# Designing a helical minibinder against a DPANN nucleotidyl transferase domain

Exposed hydrophobic side chains and clustered carboxylates make conflicting demands on a binder: the former reward burial, while the latter are costly to strip of water without a polar partner. Both occur at this site on a polymerase nucleotidyl transferase domain-containing protein from the DPANN group. All structures and effects on binding described here are model predictions, not laboratory measurements.

Target sequence: MGWREDLDRFRGLVEKEYSPEKIILFGSRARGDEFTDSDVDLLIVSEKFENMSFRERMIKMQFLWEGDELLEALCYTPDEFEKKKRQFGIVKKGVEEGIAI

Starting minibinder: MSKISEKIISKIELKADELMEAFEEAVKKLYGSDSKKLLSKYSRKKDRLERKLKRYLSEEDPDYEYIEPIIERIELIAKMEKILEKVIKSQ

Predicted structure:
């Protein structure tokens, strides 16, 4: 199964369970210059991450992901996301270069 | 492959520790060759994460918020590997 089909399935599950305000694909797969084994890099923004530790968010995303690629899912509440996107770093770069899906 | 994920997805509202128990239940139903394929998949994912971690730690200005999730994922996969090894030995 191709990475796009795995991502579409993952997105549907995340939308159902977390009602995210944003899912942004970034990194090489958003730019279209990925290798076969490149990561799938995502920013996911949902109020439903409130009261979940970062560890719990990560574990749940890993269990939803069926692809062979590494999933790099950065999961934030909207408040966390707004703070992070104003800081220099991966979130700001992801917002600037990423594709909403 | 999707058979295990489908069973776990139906339990997504569970706490993280409970999801690991559901994972063990799901893998107990696999044939030995499927269990070994899955173990190899997770071993390769862990190896890639460890190489990624080394690259990040060698950078001039590493993003520590990005490094911690990598460590947590390595630990999660190691636990999944132990479960699979246990199931394979019982077959």
């Amino acid at each position: 199964m191709g990475w796009r089909e795995d991502l579409d399935r993952f997105r549907g599950l995340v939308e159902k369970e977390y009602s995210p305000e944003k899912i942004i694909l970034f990194g090489s797969r958003a730019r279209g210059d990925e290798f076969t084994d490149s990561d799938v890099d995502l920013l996911i923004v949902s109020e439903k991450f409130e009261n979940m530790s970062f560890r719990e968010r990560m574990i749940k995303m890993q269990f939803l992901w069926e692809g062979d690629e590494l999933l790099e899912a950065l999961c934030y509440t909207p408040d966390e996301f707004e703070k992070k996107k104003r800081q220099f770093g991966i979130v700001k770069k992801g917002v600037e270069e990423g594709i909403a899906i | 492959m999707s058979k295990i994920s489908e069973k776990i997805i139906s339990k997504i509202e569970l706490k993280a520790d409970e999801l690991m128990e559901a994972f063990e239940e799901a893998v107990k139903k696999l044939y030995g060759s499927d269990s070994k394929k899955l173990l190899s998949k997770y071993s390769r994912k862990k190896d890639r994460l460890e190489r990624k971690l080394k690259r990040y730690l060698s950078e001039e200005d590493p993003d520590y918020e990005y490094i911690e999730p990598i460590i947590e994922r390595i630990e999660l996969i190691a636990k999944m590997e132990k479960i699979l090894e246990k199931v394979i030995k019982s077959q």

Each trial mutates the binder and is compared with the incumbent, the best design so far.

## 1. S5A/F23V/Y66F/R73K

S5A/F23V/Y66F/R73K is predicted to impair binding. In the starting design, S5 rests on target E66, F23 on target F63, and Y66 on target L74 and I90, while R73 forms a salt bridge with target E72. The variant has no reliable pose, so the responsible mutation cannot be identified.

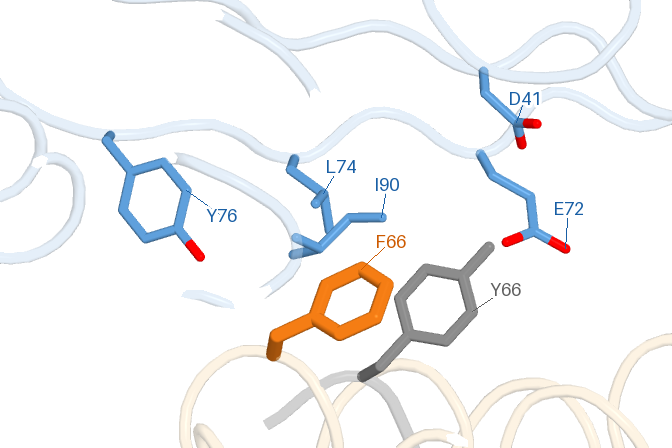
Y66F near target E72, L74 and I90, with the old side chain gray, the new one orange and target residues blue. Only one of the repeated predictions is pictured each time, with dashes for its possible hydrogen bonds; the discussion ignores those that don't recur across predictions.

## 2. S2K/K45F/Y56E/R73S

S2K/K45F/Y56E/R73S ranks far worse. S2 and Y56 have little or no target contact, but K45 and R73 hydrogen-bond to the backbone of target G67 and L71, respectively. Losing both long cations beside an acidic surface may matter, although the variant cannot be placed with confidence.

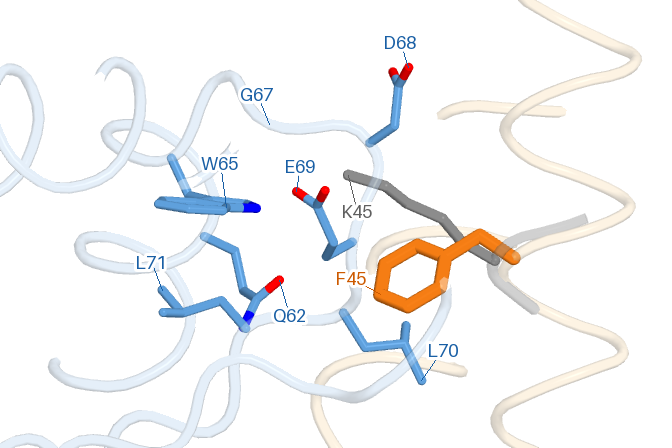
K45F, laid onto the earlier design's pose, near target G67, D68 and L70.

## 3. R48W

R48W is a poorer predicted binder, again without a dependable pose. From helix 3, R48 hydrogen-bonds to the backbone of target D37 and pairs with target D39. A bulky, neutral indole presumably suits this acidic loop poorly.

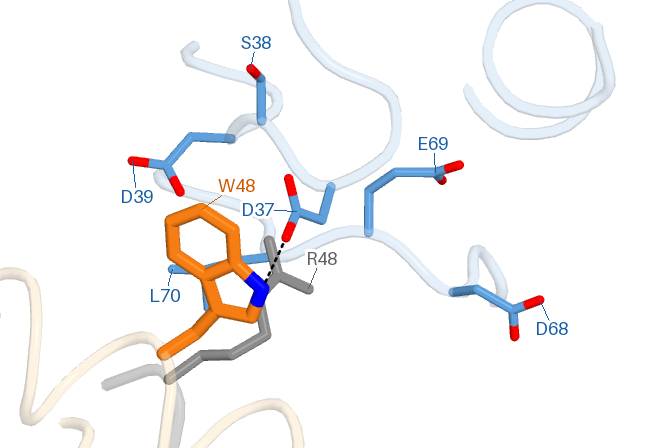
R48W beside target D37, S38 and D39.

## 4. K41D/K52H/E65A/P69V

With K41D/K52H/E65A/P69V, predicted binding is greatly reduced. The incumbent pairs K41 with target D68, K52 with target D39 and E72, and E65 with target K84, while P69 touches target F54. No trustworthy pose emerges, but the combined loss of complementary charges is a plausible cause. The starting design remains the incumbent.

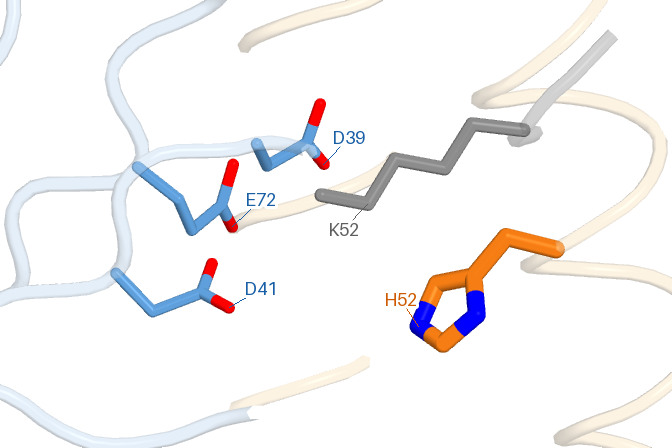
K52H near target D39, D41 and E72.

## 5. P69F

P69F is predicted to improve binding and is carried forward. Proline in helix 4 reaches only target F54, whereas phenylalanine also contacts target L74, probably covering more of this hydrophobic patch. Elsewhere, binder D63 gains a hydrogen bond to the backbone of target I90, and binder L76 reaches target M58.

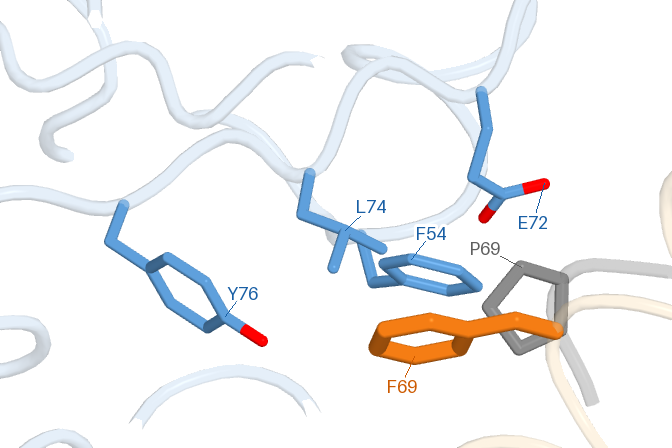
P69F beside target F54 and L74.

## 6. R73L

R73L ranks better and becomes the incumbent. Leucine gives up arginine's salt bridge with target E72 and its hydrogen bond to the backbone of target L71, instead lying against target M58 and Q62. Binder F69 extends to target E72 and A73. Compact nonpolar packing apparently serves this position better than a partly buried charge.

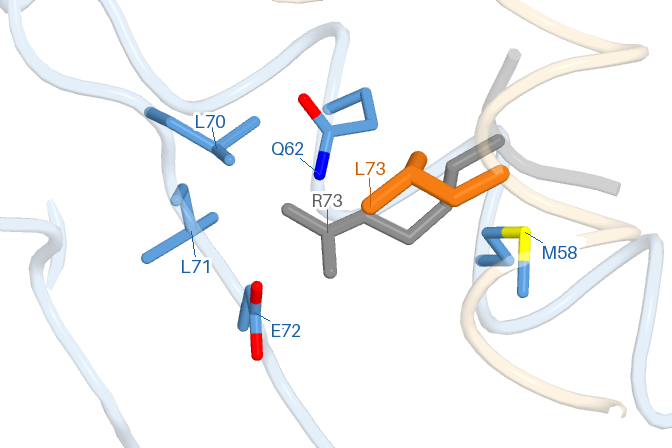
R73L among target M58, Q62, L71 and E72.

## 7. R48Q/L49K/Y66E/F69M

R48Q/L49K/Y66E/F69M ranks far worse. Q48 loses the salt bridges to target D37 and D39, E66 brings negative charge close to target E72, and M69 no longer reaches target M58 or A73. K49 gains salt bridges with target D39 and E72, which apparently cannot offset these losses. No single mutation can be blamed.

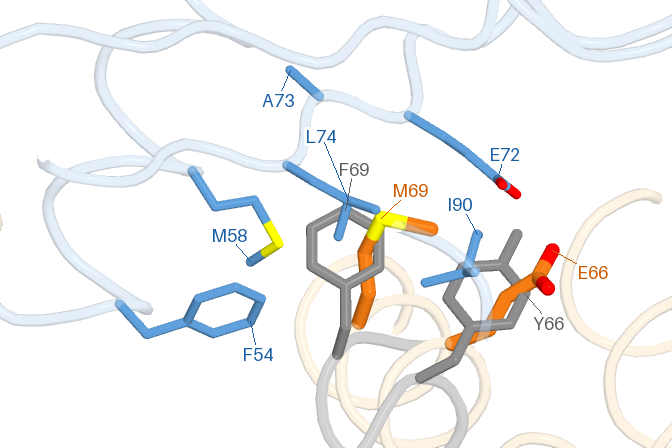
F69M and Y66E near target F54, E72, L74 and I90.

## 8. K45H/R48K

K45H/R48K is a better predicted binder, and both mutations are kept. K45 hydrogen-bonds to the backbone of target G67, whereas H45 bonds to that of target D68 and L70 and touches target E69. K48 retains the hydrogen bond to target D37 and the salt bridge with target D39, although helix 1 sheds some contacts. A better fit along the target's loop may explain the gain, but neither mutation is tested alone.

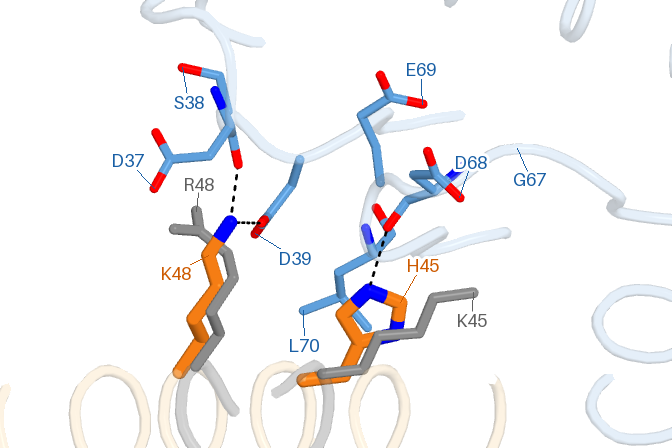
K45H and R48K beside target D37, D39, D68 and L70.

## 9. L76F

Predicted binding is improved by L76F, which joins the incumbent. The ring preserves leucine's contacts with target M58, I59 and Q62 and adds target F63, plausibly filling more of this helical face. Helix 1 also recovers contact with target L13 and F63.

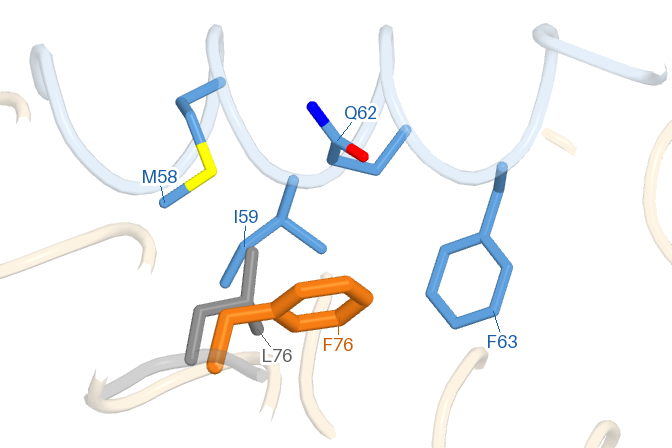
L76F against target M58, I59, Q62 and F63.

## 10. I12M

I12M leaves predicted binding essentially unchanged and is not kept. In the loop after helix 1, methionine loses contact with target E17 but still lies against target K60 and L64. The backbone hydrogen bond to target K60 persists, suggesting that either hydrophobic side chain suffices.

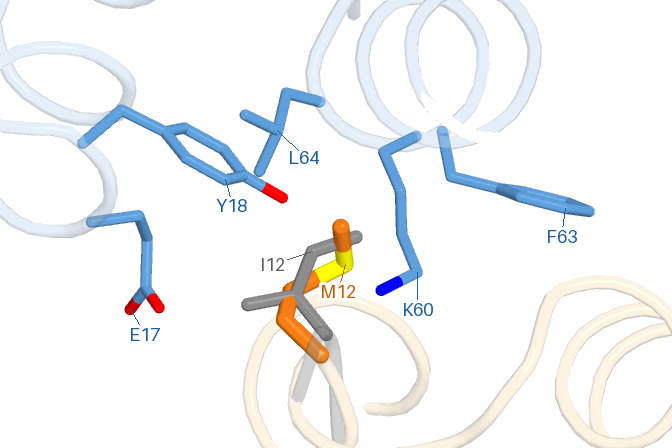
I12M near target E17, K60 and L64.

## 11. I77V

I77V ranks about level with the incumbent, which stays. Isoleucine only grazes target L70, and valine has no persistent contact, so this helix 4 position probably contributes little directly.

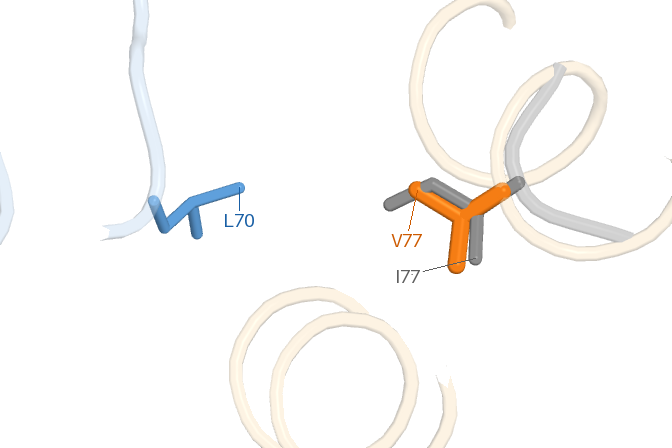
I77V near target L70.

## 12. F23N/D63A/E65D/F76Y

F23N/D63A/E65D/F76Y is predicted to impair binding severely. Both N23 and Y76 lose contact with target F63. A63 forfeits the hydrogen bond to the backbone of target I90; D65 takes over that bond but abandons the salt bridge with target K84. Uncovering target F63 is a likely cost, though the mutations are not separated.

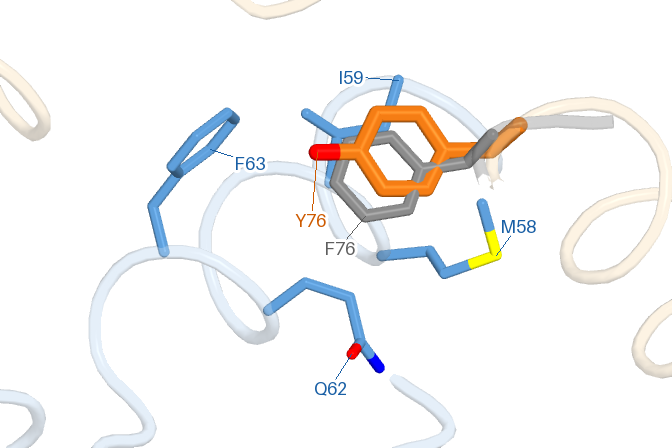
F76Y beside target M58, I59, Q62 and F63.

## 13. K79I

K79I ranks worse and is rejected. It removes a positive charge near target R55, which might be expected to help, but isoleucine makes no lasting contact, and helix 1 slips from target L13, L64 and E66. The local contacts do not explain the result.

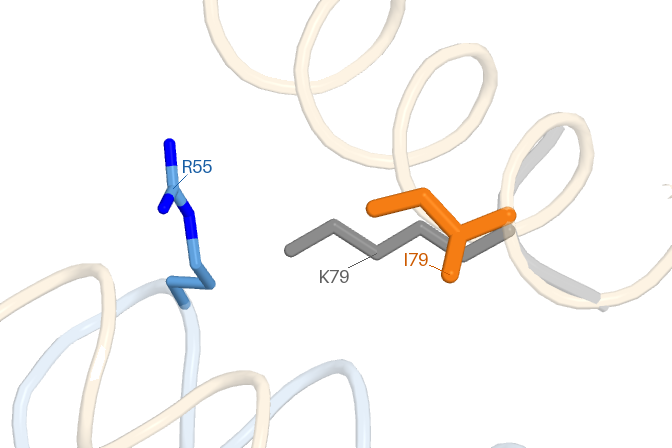
K79I near target R55.

## 14. Y66H/M80Y

With Y66H/M80Y, predicted binding is about the same, and neither mutation is retained. H66 keeps tyrosine's hydrogen bond to target E72 and its contact with target I90 but loses target L74. Y80 loses methionine's contact with target F63. These losses appear tolerable, or are offset by small gains along helix 2.

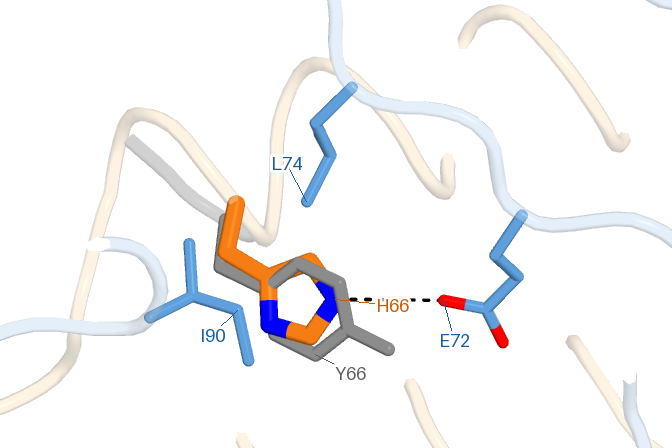
Y66H near target E72, L74 and I90.

## 15. F23L

F23L is a poorer predicted binder and is discarded. Leucine still touches target F63, but binder A16, also in helix 2, loses its contacts with target E56 and I59. The aromatic ring may help seat this helix, consistent with the poorer ranks of the combinations containing valine or asparagine here.

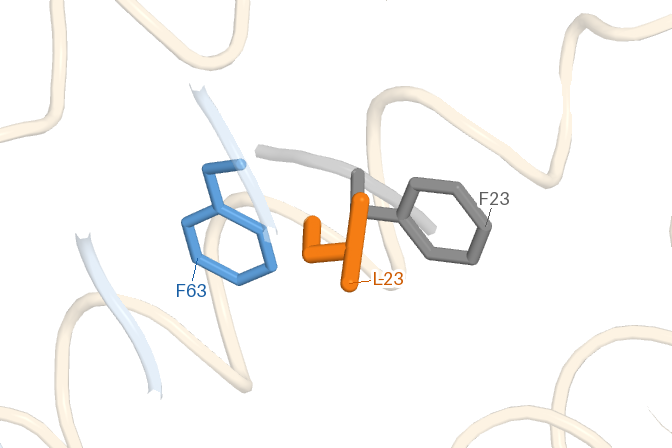
F23L beside target F63.

## 16. M1S/S5G/K7A/I8M

M1S/S5G/K7A/I8M ranks better and becomes the incumbent. At the binder's N-terminus, S1 now brushes target E66 while G5 nearly loses it. Position 7 remains out of contact, and M8 rests on target F63 as isoleucine did. These small changes neither explain the gain nor single out a mutation.

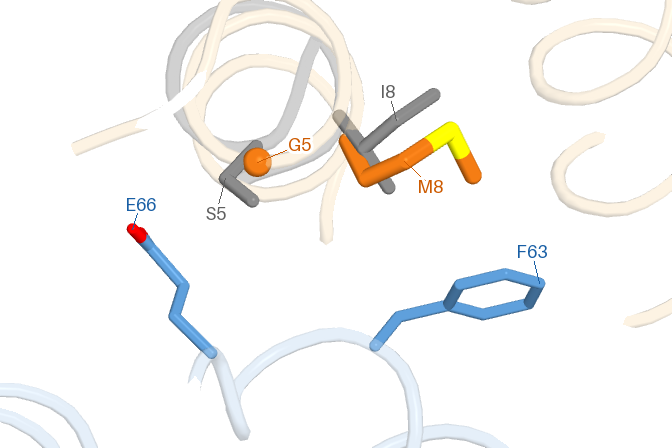
I8M and S5G near target F63 and E66.

## 17. Y66N

Predicted binding is effectively unchanged by Y66N, so tyrosine stays. Asparagine keeps contact with target I90 but loses both target L74 and the hydrogen bond to target E72, suggesting that these two interactions are dispensable here.

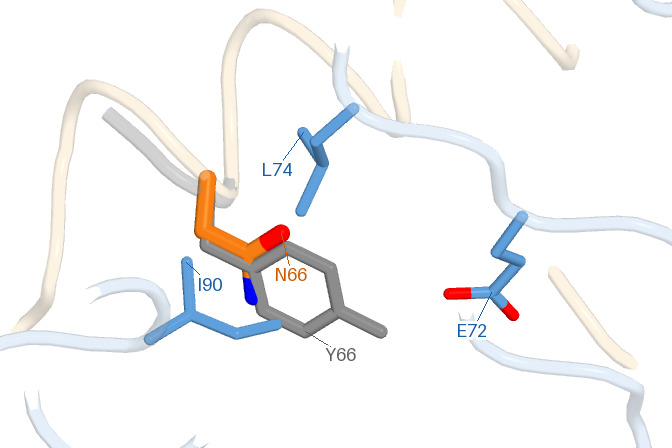
Y66N near target E72, L74 and I90.

## The resulting design

The best design is that of trial 16, carrying M1S/S5G/K7A/I8M/K45H/R48K/P69F/R73L/L76F. It ranks far better than the start, and its interface is predicted with confidence.

Final sequence: SSKIGEAMISKIELKADELMEAFEEAVKKLYGSDSKKLLSKYSRHKDKLERKLKRYLSEEDPDYEYIEFIIELIEFIAKMEKILEKVIKSQ

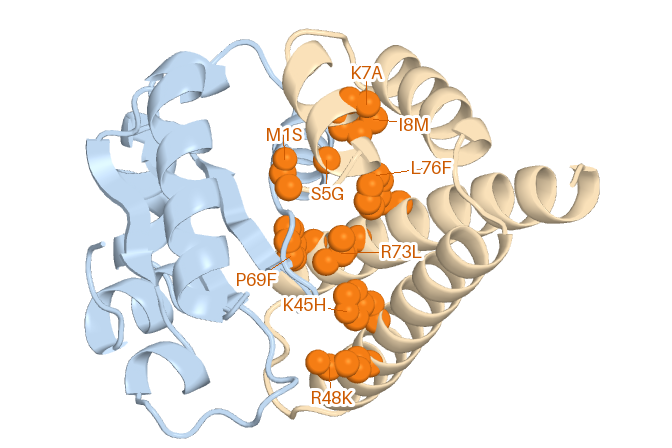
The whole final complex, with the target pale blue, the binder pale orange and side chains that differ from the start as orange spheres.

## What the predictions favor

The predictions favor hydrophobic coverage of target F54, M58, I59, F63 and L74. The clearest evidence comes from single mutations: phenylalanine at binder positions 23, 69 and 76, and leucine at 73, each outrank the alternative compared directly.

Along the target's acidic surface, the predictions favor cations and hydrogen-bond donors. Binder K48 and K52 pair with target D39, K52 also pairs with target E72, and H45 engages the loop backbone at target D68 and L70. At the periphery, binder D63 and E65 meet target I90 and K84, although their individual value is untested. Binder positions 12, 66 and 77 tolerate some variation.

The predictions disfavor tryptophan at binder position 48, a smaller side chain at 23 and, for unclear reasons, isoleucine in place of K79. Combinations that remove several salt bridges or place an acid beside the target's carboxylates also rank poorly.